Editing an antibody Fv against a heme-binding protein from Actinomycetes

The starting design was an antibody Fv whose VH and VL domains sat on either side of a loop in the target, a heme-binding protein from Actinomycetes. All structures and outcomes described here came from computation, and none was measured in an experiment.

Target sequence, possibly one domain of the protein: MLTMAGLKRPDYLWISILIDVAKAEARDLGVALSFAVVDADAHLLYFERQPEAPLFSCALSQDKAFTAARTGRSTADWSDLLEDCLVLPGDATTVERFLPLPGGEPIALSGRTMGALGVAGGTSRQDAAVALSAVSSLKVLDDGA

Starting design: VH: QVQLKQSDAELVKPGASVKISCKASGYNSTDKKMHWVKQKPEQGLDWIGYIYPAKGKIKYNEKFKDKVTLTADKSSSTASMHLNSLTSEDSAVYFCKRVFKMREYWGQGTTLTVSS VL: DILMTQSHKFMSTSVGDRVSITCKASQDVLVFFAWYQQKPGRSPKVLIYSVKRRQTGVPDRFTGSGSGTDFTLTISNVQSEDLTDYFCQQNFFEPRTFGVGTKLELK

Co-folded model of the target and the binder:
Amino acid sequence: MLTMAGLKRPDYLWISILIDVAKAEARDLGVALSFAVVDADAHLLYFERQPEAPLFSCALSQDKAFTAARTGRSTADWSDLLEDCLVLPGDATTVERFLPLPGGEPIALSGRTMGALGVAGGTSRQDAAVALSAVSSLKVLDDGA
Amino acid sequence: QVQLKQSDAELVKPGASVKISCKASGYNSTDKKMHWVKQKPEQGLDWIGYIYPAKGKIKYNEKFKDKVTLTADKSSSTASMHLNSLTSEDSAVYFCKRVFKMREYWGQGTTLTVSS
Amino acid sequence: DILMTQSHKFMSTSVGDRVSITCKASQDVLVFFAWYQQKPGRSPKVLIYSVKRRQTGVPDRFTGSGSGTDFTLTISNVQSEDLTDYFCQQNFFEPRTFGVGTKLELK
Repeated sequence: MLTMAGLKRPDYLWISILIDVAKAEARDLGVALSFAVVDADAHLLYFERQPEAPLFSCALSQDKAFTAARTGRSTADWSDLLEDCLVLPGDATTVERFLPLPGGEPIALSGRTMGALGVAGGTSRQDAAVALSAVSSLKVLDDGA
Repeated sequence: QVQLKQSDAELVKPGASVKISCKASGYNSTDKKMHWVKQKPEQGLDWIGYIYPAKGKIKYNEKFKDKVTLTADKSSSTASMHLNSLTSEDSAVYFCKRVFKMREYWGQGTTLTVSS
Repeated sequence: DILMTQSHKFMSTSVGDRVSITCKASQDVLVFFAWYQQKPGRSPKVLIYSVKRRQTGVPDRFTGSGSGTDFTLTISNVQSEDLTDYFCQQNFFEPRTFGVGTKLELK
């Protein structure tokens, strides 16, 4: 929704919009969460722990974002994907920072890979819903341009 | 036991269309992805895409998206690949494959020859 | 697309030998890596998945090793039935991609 007329530089405008939507969804669910955004190479671009989010959510949100960015896939889908890829779950866990838990969503806007969002601190269902809602809403706003 | 049986070899003219089928039998379930792979001599294997009937999902390798249409019929346990506007570059052996319980099952292959 | 490079299209060996076939991925594919065997006129068969796991029914003379971008299939005590084609595959990135293969021939 928000377009900043006259601004031509913010690689971070999409992050701001994404996080505002994610916070609104977290508020609607009544949960405090951590949010991590990484770029296409999985380098951290943004991190925020809401004041009441559990401390363990800091690392989990970042690992979910990392995993979604590196794989190009939602972390909610990994149990079916591992079998289809002939990868045993035990072997997948030996990969540093690979976290196949719901709450990680890849981000692509106008066909460009931007990175991924990771959400942690709620239930798996809440983390997944917030992450998917935020990325989906950002895509709708981008497509409307 | 678990088997993927593909339709017979096809000889077709340029510009035509063809449908290659892959019927699953044994303990196969339609809730698994069915993948398609193209093999040309000397050029190796190209992944074409998959169809995932249980999730209503189809994914195409970008290089094949305008050439190929994937479908599935759950009642007959048959997945099909439709190739359009055939050229000599489409001459190849085409395989279906799926993973079930950490094992990979392949059809026997369908040889498509496009000849003028 | 991720390029899977097998440096040798042909390798010569003798029955009883030990041979190693290599494959290099253009990017890190983690553990999402497999080795295939294909005999003439037949469909491909997975030998090794998850880098080092032998598929059921595959003899223990076949071993997989490597990590990240560099992978090796080793065949100890080569048998006459092993003189065929081998290729690697990654399925971490879409599209899934294959090496063009290495043909193992009798010296």

Numbering runs sequentially along each chain and follows no antibody scheme. Binder residues are marked VH or VL, and unmarked residues are the target's.

The target loop from Glu83 to Leu88 ran through the middle of the interface. VH Lys32 paired with Glu83, while VH Lys33, VH His35 and VL Arg96 gathered around Asp84. The nonpolar stretch of Leu86, Val87 and Leu88 met VH Met102, and VL Phe32 lay against Trp78, Val87 and Phe98. Farther out, salt bridges reached Arg70, Arg73, Asp80 and Asp91. Each variant was built on the best design so far, the incumbent, and compared with it.

The first variant was VH Lys32Arg, in CDR-H1, where the lysine formed a salt bridge with Glu83. It came out about level in the prediction, and the starting design remained the incumbent. Arginine made the same bridge, so either positive side chain seemed to serve.

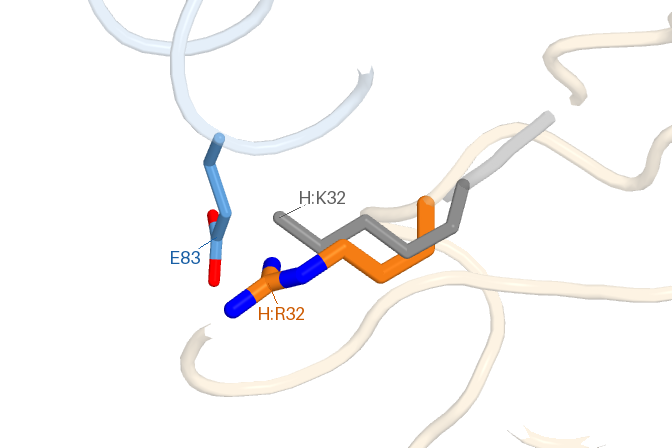
VH Lys32Arg beside target Glu83, with the old side chain in gray, the new one in orange and the target's residues in blue. Each close-up shows one of several predicted models, with close polar atoms joined by dashes; the text counts only contacts that most of the models share.

Next door, VH Lys33Tyr replaced a lysine that lay against Asp84 and paired with its charge. This variant came out ahead and became the incumbent. Tyrosine kept contact with Asp84 and extended over Asp80 and Leu81 in the adjoining helix, although VH Lys32 lost its bridge and VL Tyr49 left Leu88. Covering the nonpolar Leu81 was plausibly worth more than the lysine's charge, since Asp84 had other polar partners.

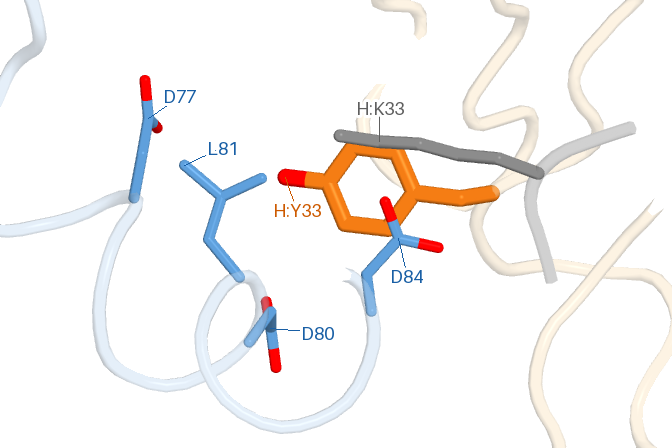
VH Lys33Tyr with target Asp77, Asp80, Leu81 and Asp84.

VL Asn91Thr altered a CDR-L3 residue that rested on Cys85, hydrogen-bonded to its backbone and made a main-chain hydrogen bond to Arg73. The prediction could scarcely separate the two designs, so asparagine stayed. Threonine lost the Arg73 bond but kept both interactions with Cys85, while several VH salt bridges rearranged. A small polar side chain was apparently enough here.

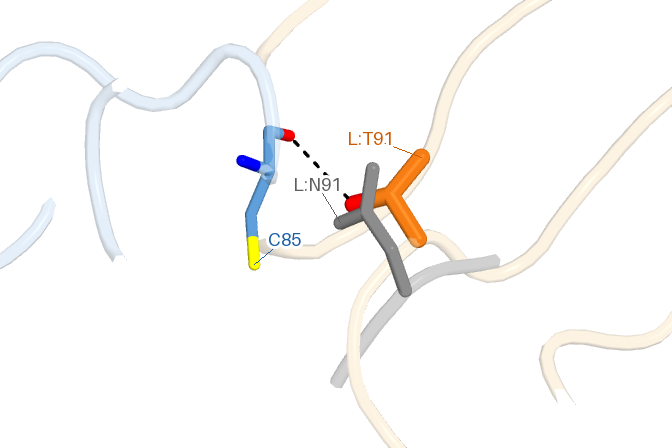
VL Asn91Thr with target Cys85.

In CDR-L1, VL Asp28Ser removed an acid that only grazed Arg70 in the incumbent. The result was a tie, and the edit was dropped. Serine found no lasting contact with the target, which suggested that this peripheral charge had contributed little.

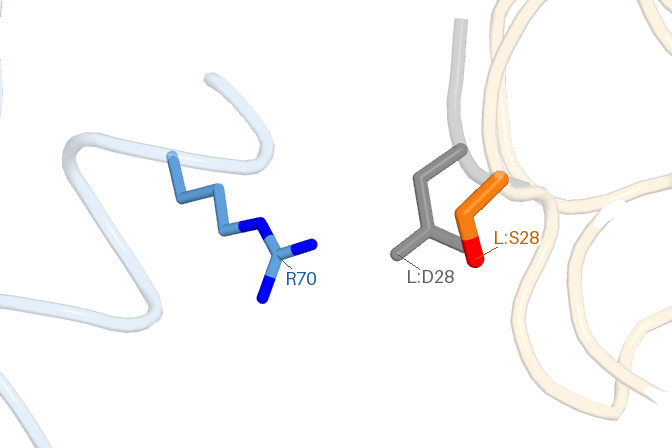
VL Asp28Ser with target Arg70.

VL Tyr49Phe took the hydroxyl off a framework ring that lay against Leu86. The prediction was essentially unchanged, and the incumbent stood. Phenylalanine met Leu86 too, so the ring was probably the useful part of the tyrosine.

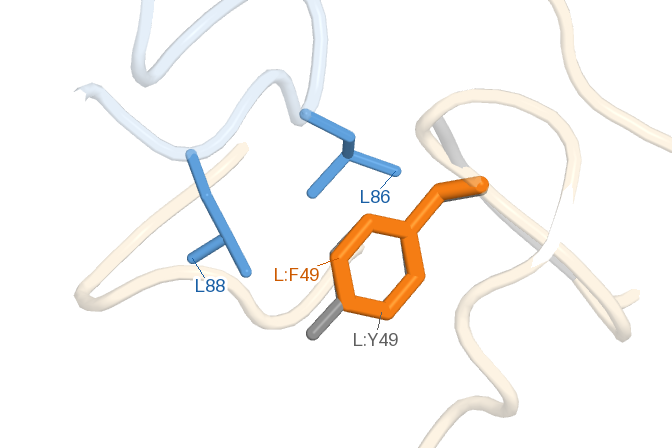
VL Tyr49Phe with target Leu86 and Leu88.

VL Phe92Met, in CDR-L3, replaced a ring that touched Thr71, Trp78 and Phe98, on a residue whose backbone hydrogen-bonded to Arg73. Methionine came out ahead in the prediction and was carried forward. It retained Thr71 and the backbone bond but, in this model, no longer reached the aromatic residues. The contacts alone did not explain the gain. A flexible nonpolar chain may simply have fitted with less strain than a rigid ring.

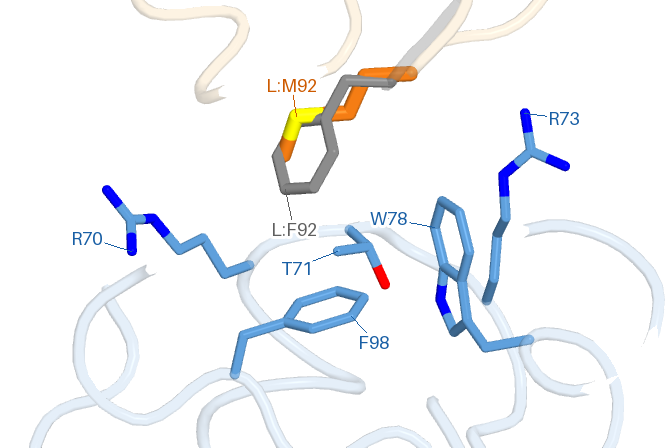
VL Phe92Met with target Arg70, Thr71, Arg73, Trp78 and Phe98.

VL Val31Trp changed a CDR-L1 valine that sat against Val87 and Val95. The variant came out behind and was set aside. Tryptophan left both valines, lying instead on Asp91 and hydrogen-bonding to its backbone and to Thr94, and the contacts of VL Ser50 shifted as well. The indole was probably too large for the nonpolar patch, and its new hydrogen bonds did not appear to repay that loss.

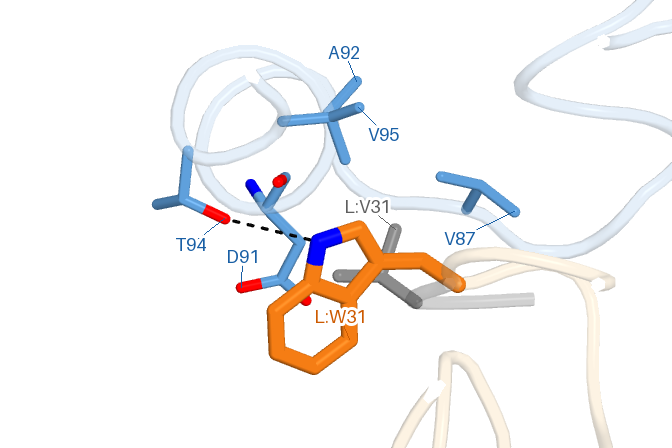
VL Val31Trp with target Val87, Asp91, Ala92, Thr94 and Val95.

In CDR-L2, VL Gln55Leu replaced a glutamine that just brushed Leu86. It finished even with the incumbent and was not kept. The leucine made no stable contact, so the position was likely too remote for added hydrophobicity to matter.

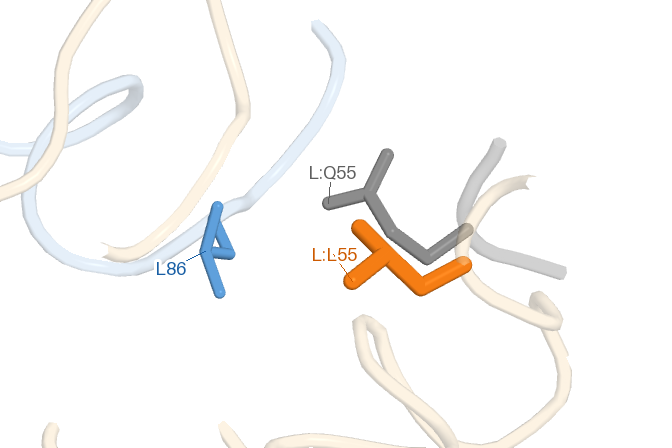
VL Gln55Leu with target Leu86.

VL Val31Ile returned to the valine lying against Val87 and Val95. This edit put the design ahead in the prediction and joined the incumbent. Isoleucine held both valines and also reached Asp91, which VL Ser50 ceased to press against. Taken with the tryptophan result, this suggested room for a little more aliphatic volume, provided the side chain stayed on the nonpolar patch.

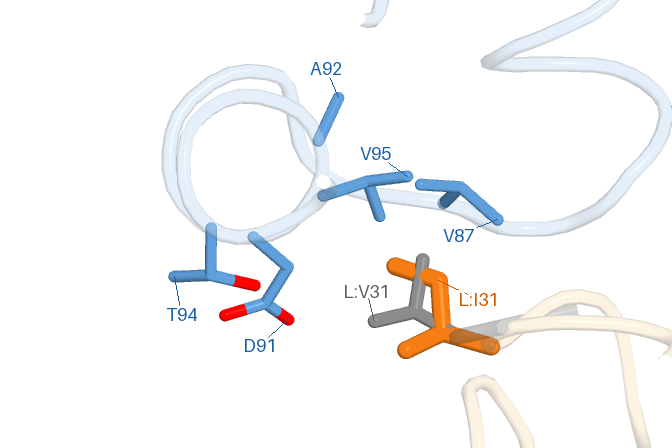
VL Val31Ile with target Val87, Asp91, Ala92, Thr94 and Val95.

VH Tyr33Pro exchanged the tyrosine that covered Asp80, Leu81 and Asp84. Proline came out ahead, giving a new incumbent. It touched only Asp84, but VH Tyr50 and VH Tyr52 now settled on Leu81 and VH Lys32 regained its bridge to Glu83, while VL Phe32 let go of Leu82 and Cys85. The compact residue probably made room for the CDR-H2 rings to take over Leu81. Proline may also have steadied CDR-H1 by restricting its backbone.

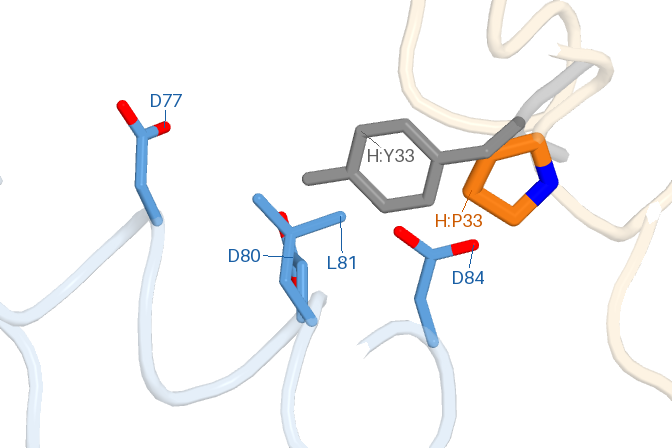
VH Tyr33Pro with target Asp77, Asp80, Leu81 and Asp84.

VH Pro33Arg then replaced that proline, whose only contact was Asp84. The prediction placed it behind, and proline stayed. Arginine bridged to Asp80 and lay along Leu81 and Asp84, but VH Tyr50 and VH Tyr52 both lost Leu81. Across the residues tried here, covering Leu81 seemed to matter more than adding charge, and the neighbouring tyrosines seemed to cover it best.

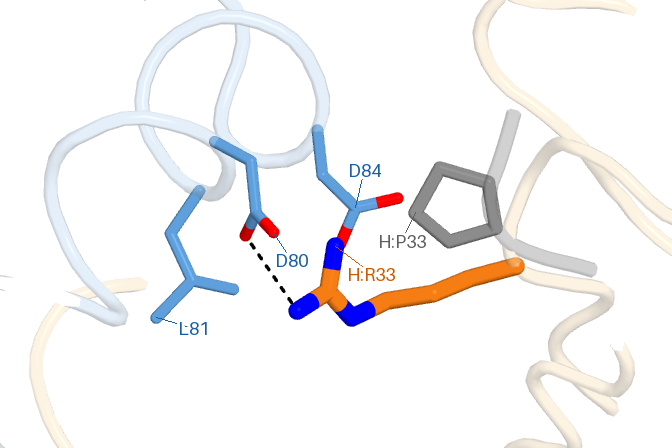
VH Pro33Arg with target Asp80, Leu81 and Asp84.

In CDR-H3, VH Glu104Phe changed a glutamate with only a glancing contact to Leu86. The variant fell behind the incumbent and was discarded. The ring did rest on Leu86, but VH Lys32 lost Glu83, VH Tyr50 lost Leu81 and VH Lys55 no longer lay against Asp80. Despite some new VL contacts, extra bulk beside an already surrounded leucine may have nudged VH out of position.

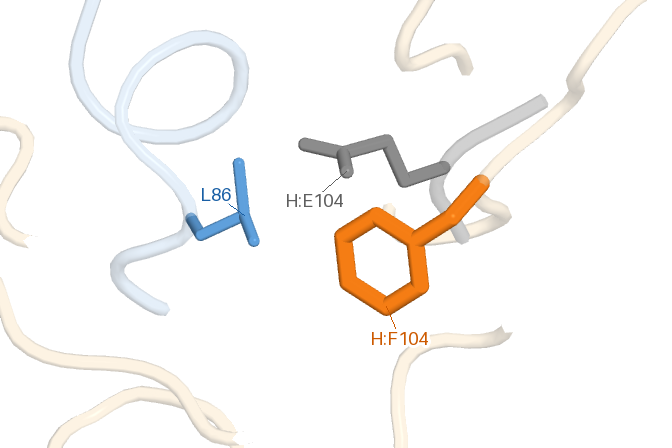
VH Glu104Phe with target Leu86.

VH Glu104Arg reversed the charge of the same glutamate at the edge of Leu86. It came out behind in the prediction, so glutamate was retained. Arginine lay on Leu86 and hydrogen-bonded to the backbone of Asp84, while VL Asn91 lost its bond to the backbone of Cys85. Both larger residues had added local contact at a cost elsewhere, which pointed to crowding around the target loop.

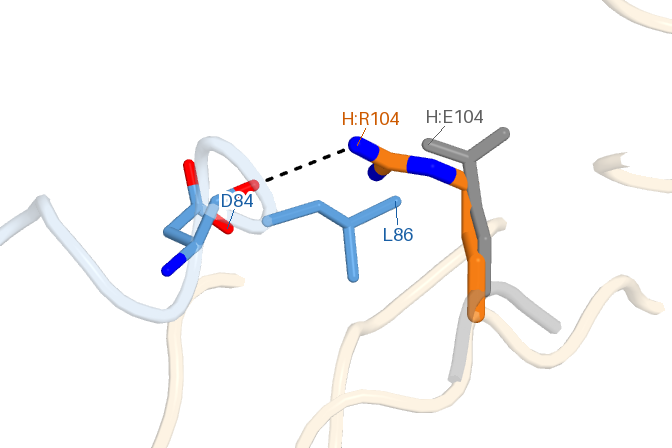
VH Glu104Arg with target Asp84 and Leu86.

VH Tyr52Arg replaced one of the CDR-H2 rings resting on Leu81. The incumbent stayed ahead of this variant. Arginine formed a salt bridge with Asp80, but Leu81 lost both tyrosines, and VH Lys57 lost its own bridge to Asp80. The edit apparently surrendered nonpolar packing just to swap one charged partner for another.

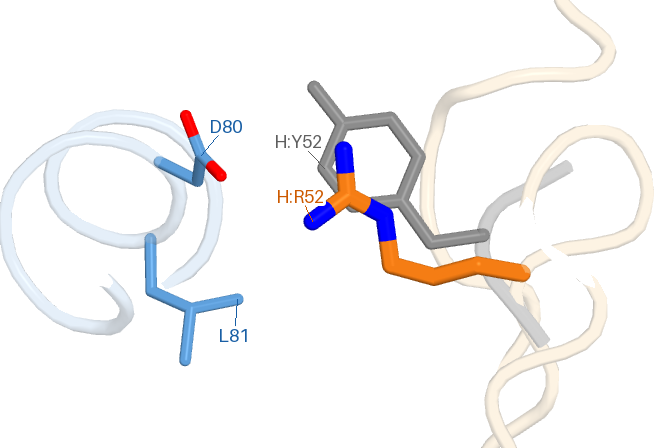
VH Tyr52Arg with target Asp80 and Leu81.

VL Asn91Gly removed the side chain that rested on Cys85 and bonded to its backbone, at a residue whose main chain bonded to Arg73. Glycine came out behind and was not adopted. Only the Arg73 bond survived. Because threonine had lost that bond, kept Cys85 and tied, the grip on Cys85 was probably the more valuable interaction, though glycine may also have loosened CDR-L3.

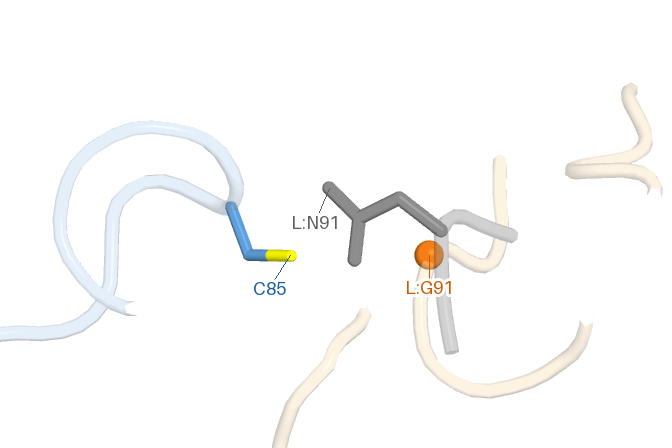
VL Asn91Gly with target Cys85.

The best design overall carried VH Lys33Pro and VL Val31Ile/Phe92Met. It came out far ahead of the starting design in the prediction, and its interface was modelled with confidence.

Final design: VH: QVQLKQSDAELVKPGASVKISCKASGYNSTDKPMHWVKQKPEQGLDWIGYIYPAKGKIKYNEKFKDKVTLTADKSSSTASMHLNSLTSEDSAVYFCKRVFKMREYWGQGTTLTVSS VL: DILMTQSHKFMSTSVGDRVSITCKASQDVLIFFAWYQQKPGRSPKVLIYSVKRRQTGVPDRFTGSGSGTDFTLTISNVQSEDLTDYFCQQNMFEPRTFGVGTKLELK

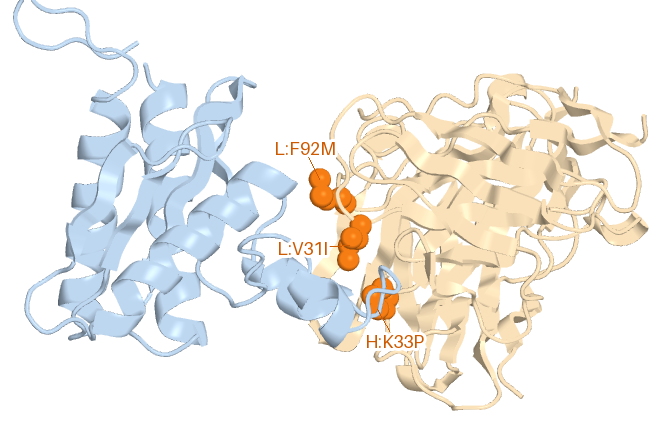
The whole final complex, with the target in pale blue, the binder in pale orange and the side chains that differ from the start as orange spheres.

For this target, the predictions favored a close fit around the loop from Glu83 to Leu88. In the final model, VH His35 and VL Arg96 supplied polar partners for Asp84, while VH Val99, VH Met102, VL Val46 and VL Tyr49 enclosed Leu86, and VL Phe32 met Trp78, Val87 and Phe98. Of these, only VL Tyr49 was edited, and either ring served. Cys85 was best met by a small hydrogen-bonding side chain at VL 91.

On the flanks, the predictions favored proline at VH 33, with VH Tyr50 and VH Tyr52 on Leu81, a medium aliphatic residue at VL 31 against Val95, and methionine over phenylalanine at VL 92 beside Thr71. Edits at VH 32, VL 28 and VL 55 made little difference. The predictions argued against tryptophan at VL 31, glycine at VL 91, larger residues at VH 104, and arginines at VH 33 or VH 52, which gained a salt bridge to Asp80 but took the tyrosines off Leu81.